# Mutating a nanobody against a Rokubacteria protein

The target is a carboxypeptidase regulatory-like domain-containing protein from a Candidatus Rokubacteria bacterium.

Target sequence: MIQHRHLVTLGAAACVALSLGTAWGAELRGRMTLASGQPAANEAIQLKDKEIGRTDGAGAYLLNLPAGKHTLTVKGQPVDVQVSPNGSRQDVRLK

Starting nanobody, numbered sequentially rather than by an antibody scheme: EVQLVESGGGVVQPGGSLRLSCVASRIDLGLSTIAWYRQTPGNQRDWLATISRSGTTYYADSVKGRFTVSRDNAKNTVYLQMNSLRPEDTALYYCRDARHNYWGQGTLVTVSS

Predicted complex (target, then binder):
């Protein structure tokens, strides 16, 4: 049933939620993996020593950041990212 | 200007040890997150270890148990102690202030018999 309200969220609904990020930032999304290739699951993502997000069980992440370059830290590893005003995707393989 | 200077590189035999130093001017390394990297020709810089502002240490799996990062605030110096060196550890080694994206010039480590 199209009116399956628990199923209304087509992929588009998820995309819409992502596109409605913060009023002052842009989206950065992707997946993080360990050196082994396994997901970097449930890992804190820090900016300037403060946790600003976390990967999920599949290693997926979504952040809202001002456009420009940032250096994140995950598991102590500096991770350089570039955030465009229209949103960005960056997958990361940790060492 | 901010300058990071690595030193302590050299030629050693497999199984040997070296201690690298990262000294800074115009920034207090005791208030910085400092990371060590290495680079071989034709490759990107590879992260090895970090010492956070709070003193927590982190290591890449490839060096865990062999390398130790530490800080001496009185000397404004961060160290990388490298033990059980292998030929694949041959590289140019850099320190980096990750919060401000400052890098040193590198110090060369050669591990060969």
């Amino acid at each position: 049933m199209i009116q399956h309200r628990h199923l209304v969220t087509l992929g588009a609904a998820a995309c819409v939620a992502l596109s409605l990020g913060t009023a002052w930032g842009a989206e950065l999304r992707g997946r993080m993996t360990l050196a082994s290739g396994q997901p970097a699951a449930n890992e804190a993502i820090q900016l300037k020593d403060k946790e600003i997000g976390r990967t999920d069980g599949a290693g997926a992440y979504l952040l809202n950041l001002p456009a420009g370059k940032h250096t994140l830290t995950v598991k102590g590893q500096p991770v350089d990212v570039q955030v465009s005003p229209n949103g960005s995707r960056q997958d990361v393989r940790l060492k | 200007e901010v300058q990071l200077v690595e030193s302590g590189g050299g030629v050693v035999q497999p199984g040997g040890s070296l201690r690298l130093s990262c000294v800074a001017s115009r920034i207090d390394l005791g208030l910085s997150t400092i990371a060590w990297y290495r680079q071989t020709p034709g490759n990107q810089r590879d992260w090895l270890a970090t010492i956070s502002r709070s003193g927590t240490t982190y290591y890449a799996d490839s060096v865990k148990g062999r390398f130790t990062v530490s800080r001496d605030n009185a000397k404004n110096t961060v160290y990388l102690q490298m033990n059980s060196l292998r030929p694949e550890d041959t590289a140019l080694y850099y320190c980096r202030d990750a919060r401000h994206n400052y890098w040193g010039q590198g110090t060369l480590v050669t591990v060969s018999s």

All structures and binding effects here are computed estimates, and none has been checked by experiment.

## CDR2 and CDR3

The first variant is Tyr58Val, in CDR2, where the tyrosine lies against the target's Lys75 and Gly76. With this mutation, the binder is predicted to bind less readily. The variant has no reliable modeled placement, so we can only infer that valine is too short to replace the ring. The starting design remains the template, meaning the best design so far.

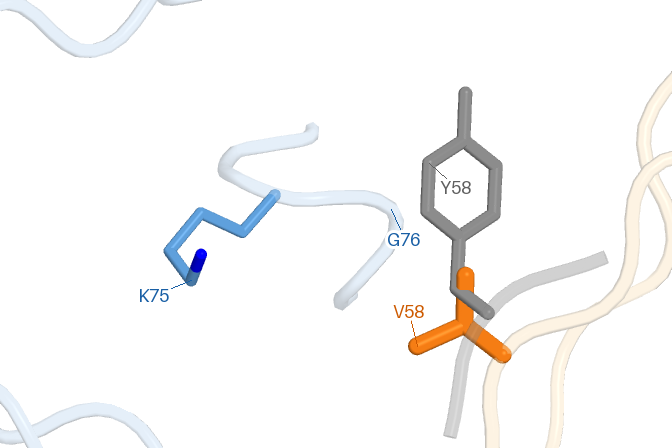
Tyr58Val beside target Lys75 and Gly76, with the old side chain gray, the new one orange and target residues blue. Throughout, dashed lines are the polar contacts of just the one model drawn; the text counts only contacts that most of the models share.

His100Asn changes a CDR3 residue that has no lasting contact with the target. This variant's predicted engagement intensifies greatly, and it becomes the template. Asn100 makes no consistent contact either, but the binder's Trp47 now reaches target Lys95, and its Arg99 hydrogen-bonds to the backbone of target Lys48. The benefit may be indirect, through the way CDR3 settles.

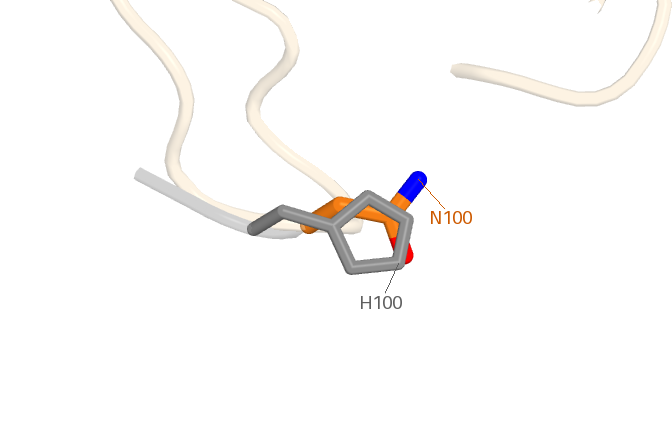
His100Asn, with no target residue near enough to draw.

Tyr58Arg and Arg99Pro come together. Tyr58 rests on target Lys75 and Gly76, while Arg99 lies against target Lys48, bonds to its backbone and forms a salt bridge with Asp49. Against the template, the variant is expected to bind far more weakly. No dependable binding arrangement emerges. Losing the ring, losing the arginine's contacts or constraining CDR3 with proline could each contribute.

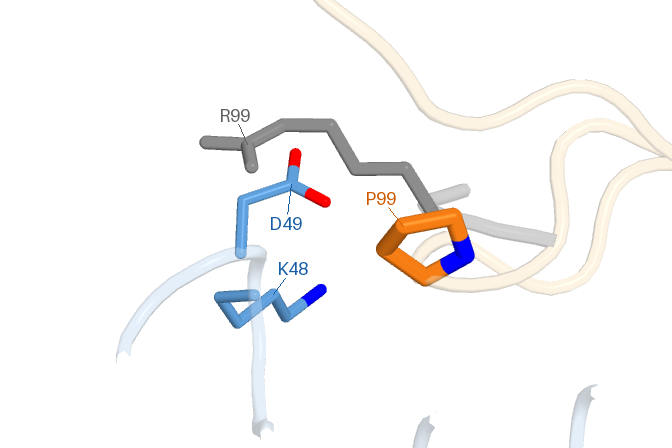
Arg99Pro beside target Lys48 and Asp49.

## Around the target's Pro78 and Asp49

Ala35Leu is paired with Thr50Val. Ala35 in CDR1 touches target Pro78, and Thr50 in CDR2 sits against target Gly76 and hydrogen-bonds to its backbone. According to the prediction, the pair makes the binder much worse at holding the target. Its placement is uncertain. Valine lacks threonine's hydroxyl and leucine may crowd Pro78, but the two effects cannot be separated.

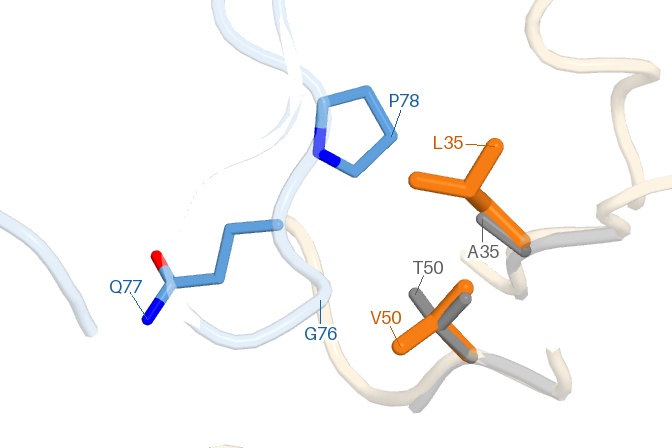
Thr50Val and Ala35Leu laid onto the earlier design's pose, near target Gly76, Gln77 and Pro78.

Next come Thr33Ser in CDR1 and Ala98Ile in CDR3. Thr33 only grazes target Asp49, and Ala98 rests on target Pro78. Carrying both mutations, the binder is predicted to bind better than the template, and both are kept. Ser33 hydrogen-bonds to Asp49 and Ile98 stays on Pro78, although the binder's Ala35 loses its packing there and its Arg99 loses the backbone bond to target Lys48. The new hydrogen bond, the larger hydrophobic side chain or both may outweigh those losses.

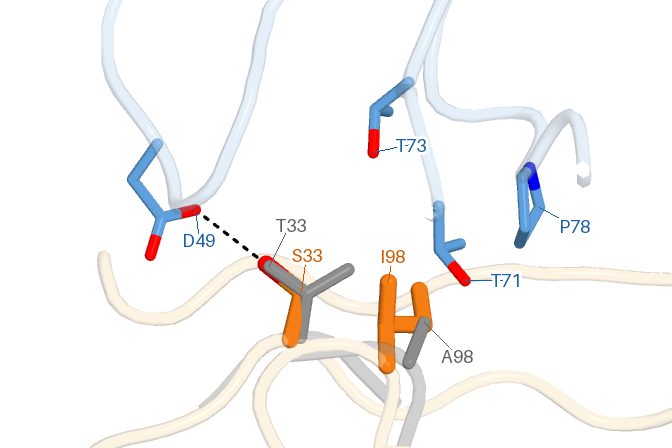
Ala98Ile and Thr33Ser with target Asp49, Thr71, Thr73 and Pro78.

Arg99Phe replaces the arginine that pairs with target Asp49. Modeled binding improves over the template, so this mutation is carried forward too. Phe99 lies against target Lys48 and Asp49, and the binder's Ile98 now also reaches target Thr71 and Thr73, while its Trp47 loses touch with target Lys95. A ring against this loop, along with better seating of Ile98, may be worth more than a salt bridge that has to compete with water.

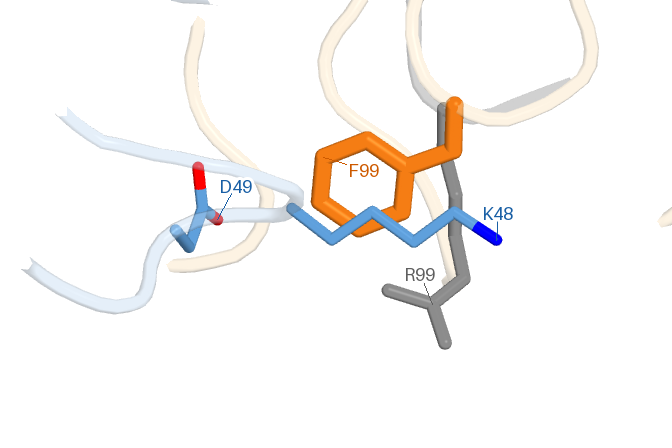
Arg99Phe beside target Lys48 and Asp49.

Ile98Met changes the side chain that now spans target Thr71, Thr73 and Pro78. With methionine there, the binder is expected to bind less readily. Met98 keeps only Pro78, which the binder's Tyr37 now touches as well. Isoleucine's stiffer, branched shape probably fits the two strand threonines better than a flexible chain does.

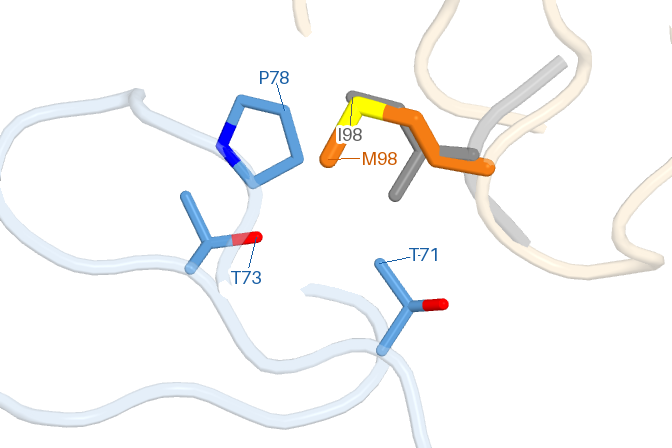
Ile98Met with target Thr71, Thr73 and Pro78.

## The target's Gly76 loop and nearby strands

Thr50Gln replaces the residue that hydrogen-bonds to the backbone of target Gly76. The variant's predicted engagement fades sharply. It cannot be placed on the target with confidence. Glutamine can form hydrogen bonds too, but it is probably too long for a backbone partner this close.

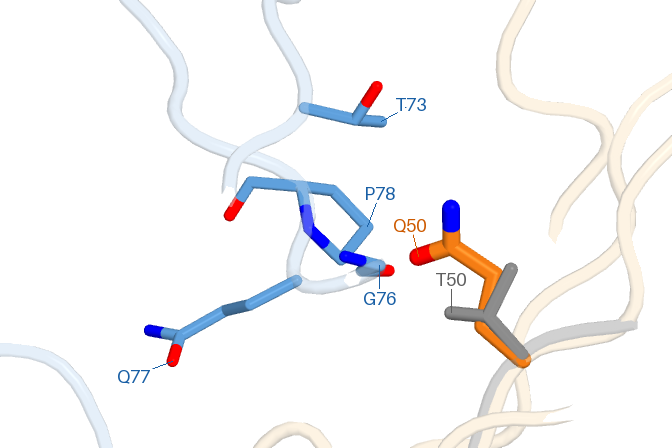
Thr50Gln laid onto the earlier design's pose, near target Thr73, Gly76, Gln77 and Pro78.

Tyr58Thr returns to the ring covering target Lys75 and Gly76. Compared with the template, this variant is computed to bind far more weakly. Thr58 reaches only Gly76. The binder also loses Ser33's bond to target Asp49 and Ile98's contact with target Thr73, while its Arg53 gains a salt bridge to Asp49. As with valine, a short branched residue seems unable to span the loop, and the whole binder may shift.

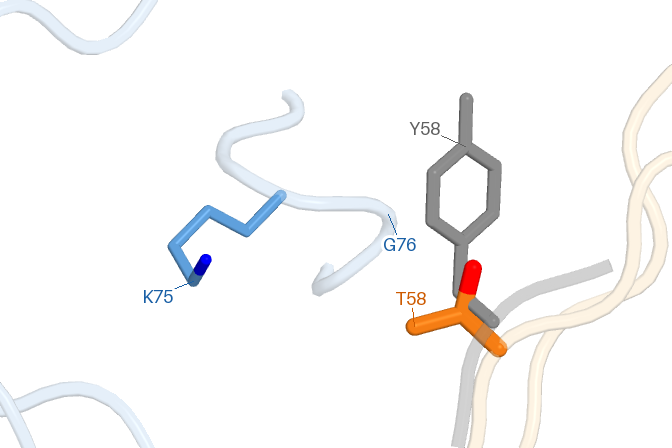
Tyr58Thr beside target Lys75 and Gly76.

Arg96Glu reverses the charge of a CDR3 residue that hydrogen-bonds to target Thr71 and forms a salt bridge with target Asp80. According to the prediction, it makes the binder much worse at holding the target. No trustworthy complex results, plausibly because a carboxylate facing Asp80 turns attraction into repulsion.

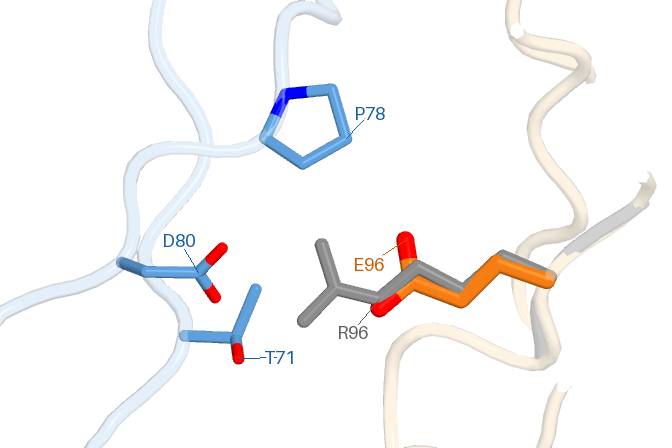
Arg96Glu laid onto the earlier design's pose, near target Thr71, Pro78 and Asp80.

## The target's Lys48 and Gly76 loops

Phe99Tyr adds a hydroxyl to the ring lying on target Lys48 and Asp49. Carrying it, the binder is predicted to bind about like the template, which keeps phenylalanine. Tyr99 retains the packing and adds hydrogen bonds to Asp49 and the Lys48 backbone. Those bonds may only repay the cost of stripping water from the polar groups.

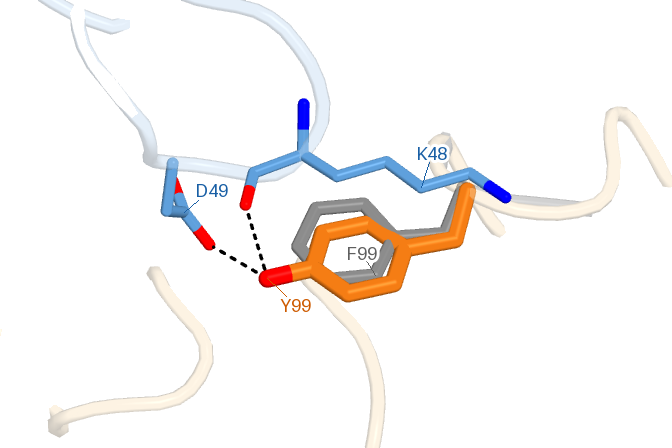
Phe99Tyr beside target Lys48 and Asp49.

Thr50Ala shortens the residue bonded to the backbone of target Gly76. Modeled binding deteriorates greatly versus the template. Ala50 just brushes Gly76, and target Asp49 trades its hydrogen bond with binder Ser33 for a salt bridge with binder Arg53. Since alanine is unlikely to crowd anything, the missing hydroxyl is the probable cause.

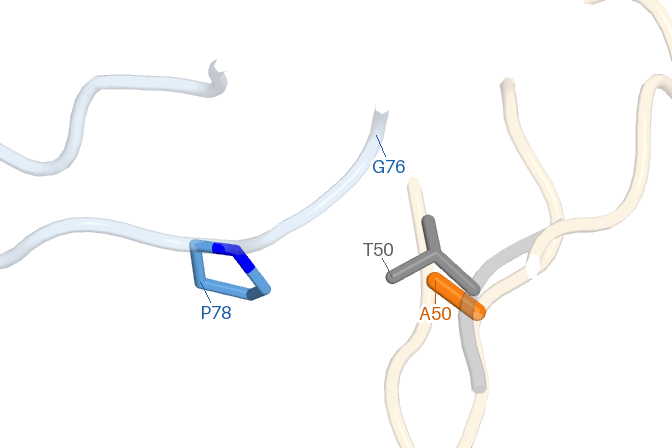
Thr50Ala beside target Gly76 and Pro78.

Tyr58Phe comes with Arg96Gln, changing both the ring on target Lys75 and Gly76 and the arginine holding target Thr71 and Asp80. With this pair, the binder is expected to bind far less readily. Phe58 keeps the ring's contacts, whereas Gln96 loses both partners and merely skims target Pro78. Elsewhere, binder Tyr37 meets Pro78, binder Arg53 pairs with target Asp49, and binder Ile98 leaves target Thr73. The contacts point toward Arg96Gln, but neither mutation is tested alone.

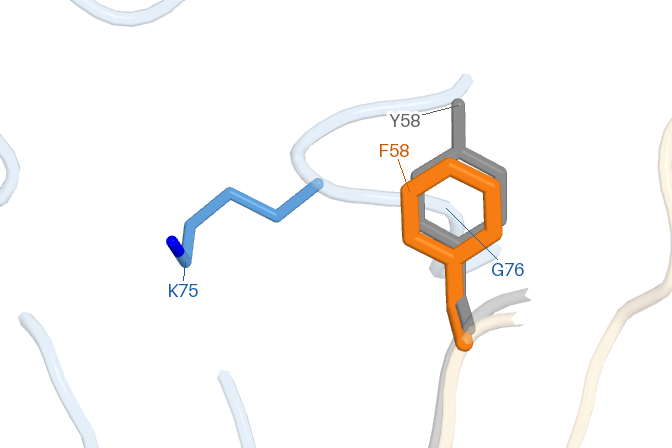
Tyr58Phe beside target Lys75 and Gly76.

Tyr58Asn puts a small amide where the ring meets target Lys75 and Gly76. The variant's engagement is predicted to fade. Asn58 still touches both residues, though the binder's Ile98 slips off target Thr73. The local contacts do not explain the drop, but an amide may simply cover less surface than a ring.

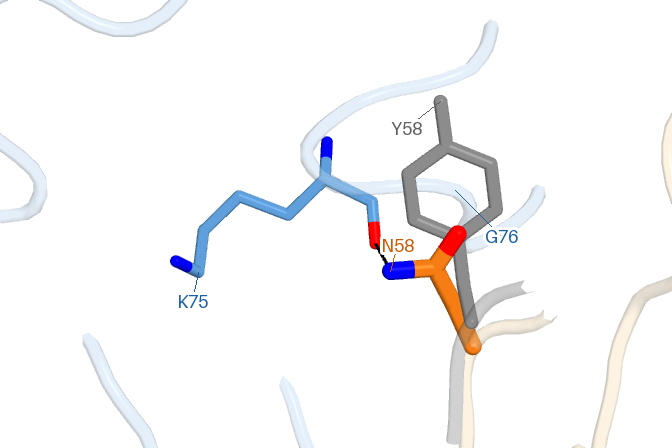
Tyr58Asn beside target Lys75 and Gly76.

Phe99Val swaps the ring on target Lys48 and Asp49 for a small hydrophobic group. Set against the template, the variant is computed to bind much more weakly. Val99 touches only Lys48, and binder Ile98 again loses target Thr73. Hydrophobicity alone seems insufficient without the reach to cover both loop residues.

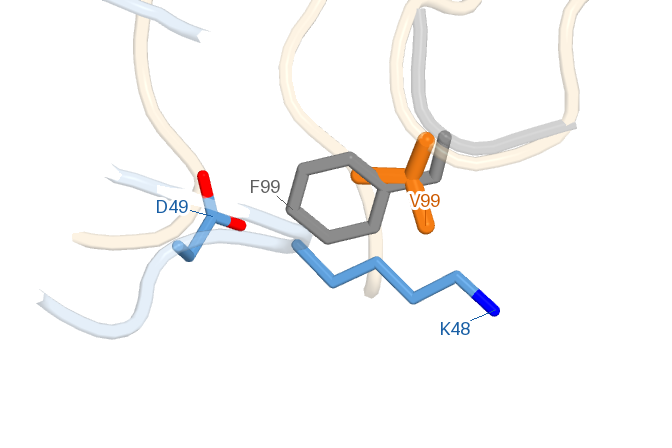
Phe99Val beside target Lys48 and Asp49.

Phe99Trp enlarges that same ring against target Lys48 and Asp49. According to the prediction, the binder is about as good at holding the target as before, and the template stays. Trp99 covers both residues, supporting the idea that this site suits aromatic rings generally. Binder Ile98 loses target Thr73 here too, so that loss alone probably does not explain the weaker variants.

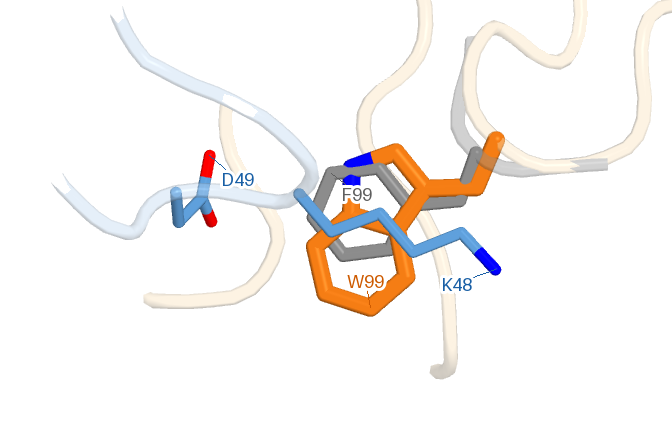
Phe99Trp beside target Lys48 and Asp49.

## From the target's Asp80 to Gly76

Arg96His replaces the partner of target Thr71 and Asp80. Carrying histidine, the binder is predicted to bind far worse than the template. His96 has no persistent target contact. Being shorter and mostly uncharged at neutral pH, it probably supplies neither the reach nor the charge that Asp80 calls for.

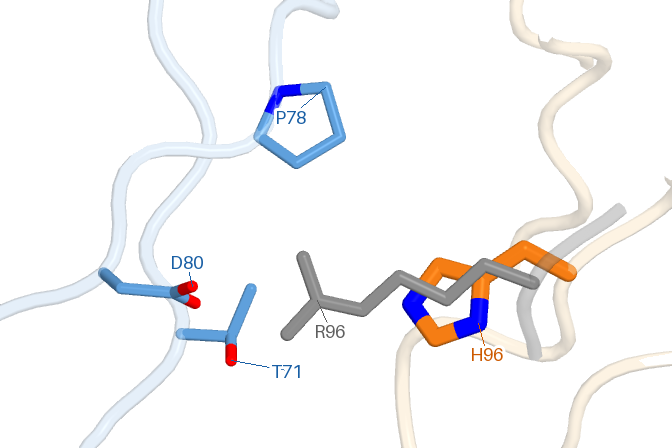
Arg96His with target Thr71, Pro78 and Asp80.

Ala35Gly is combined with Thr50Pro. Ala35 lightly touches target Pro78, and Thr50 bonds to the backbone of target Gly76. Modeled binding deteriorates steeply versus the template. The binder's position is unresolved. Proline removes the hydroxyl and may distort the backbone, while glycine may loosen the fold, so either could be responsible.

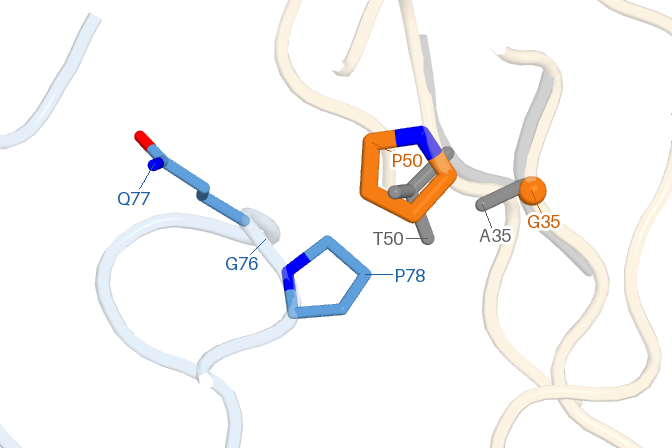
Thr50Pro and Ala35Gly laid onto the earlier design's pose, near target Gly76, Gln77 and Pro78.

## The whole interface

The best design carries Thr33Ser, Ala98Ile, Arg99Phe and His100Asn. It is predicted to bind far better than the starting nanobody, and its interface is modeled with confidence.

Final sequence: EVQLVESGGGVVQPGGSLRLSCVASRIDLGLSSIAWYRQTPGNQRDWLATISRSGTTYYADSVKGRFTVSRDNAKNTVYLQMNSLRPEDTALYYCRDIFNNYWGQGTLVTVSS

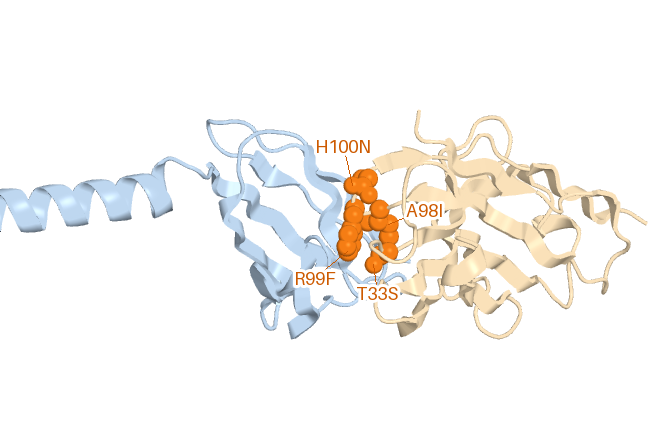
The final complex, with the target pale blue, the binder pale orange and side chains that differ from the start as orange spheres.

The predictions favor two polar anchors on the binder. Arg96 offers a long, positive side chain to target Asp80 and Thr71, and Thr50 offers a compact hydroxyl to the backbone of target Gly76.

For packing, they favor Tyr58 over target Lys75 and Gly76, branched Ile98 across target Thr71, Thr73 and Pro78, and phenylalanine, tyrosine or tryptophan at position 99 against target Lys48 and Asp49. The binder's Asn100 appears to help indirectly, and its Ser33 bonds to target Asp49, though that mutation's own benefit is not isolated. In the framework, Asp46 pairs with target Lys95 and Trp47 covers target Gly76 through Pro78, but neither is varied.

The predictions argue against acidic or neutral replacements for Arg96, removing the hydroxyl at position 50, methionine at 98, and small side chains in place of the rings at 58 and 99.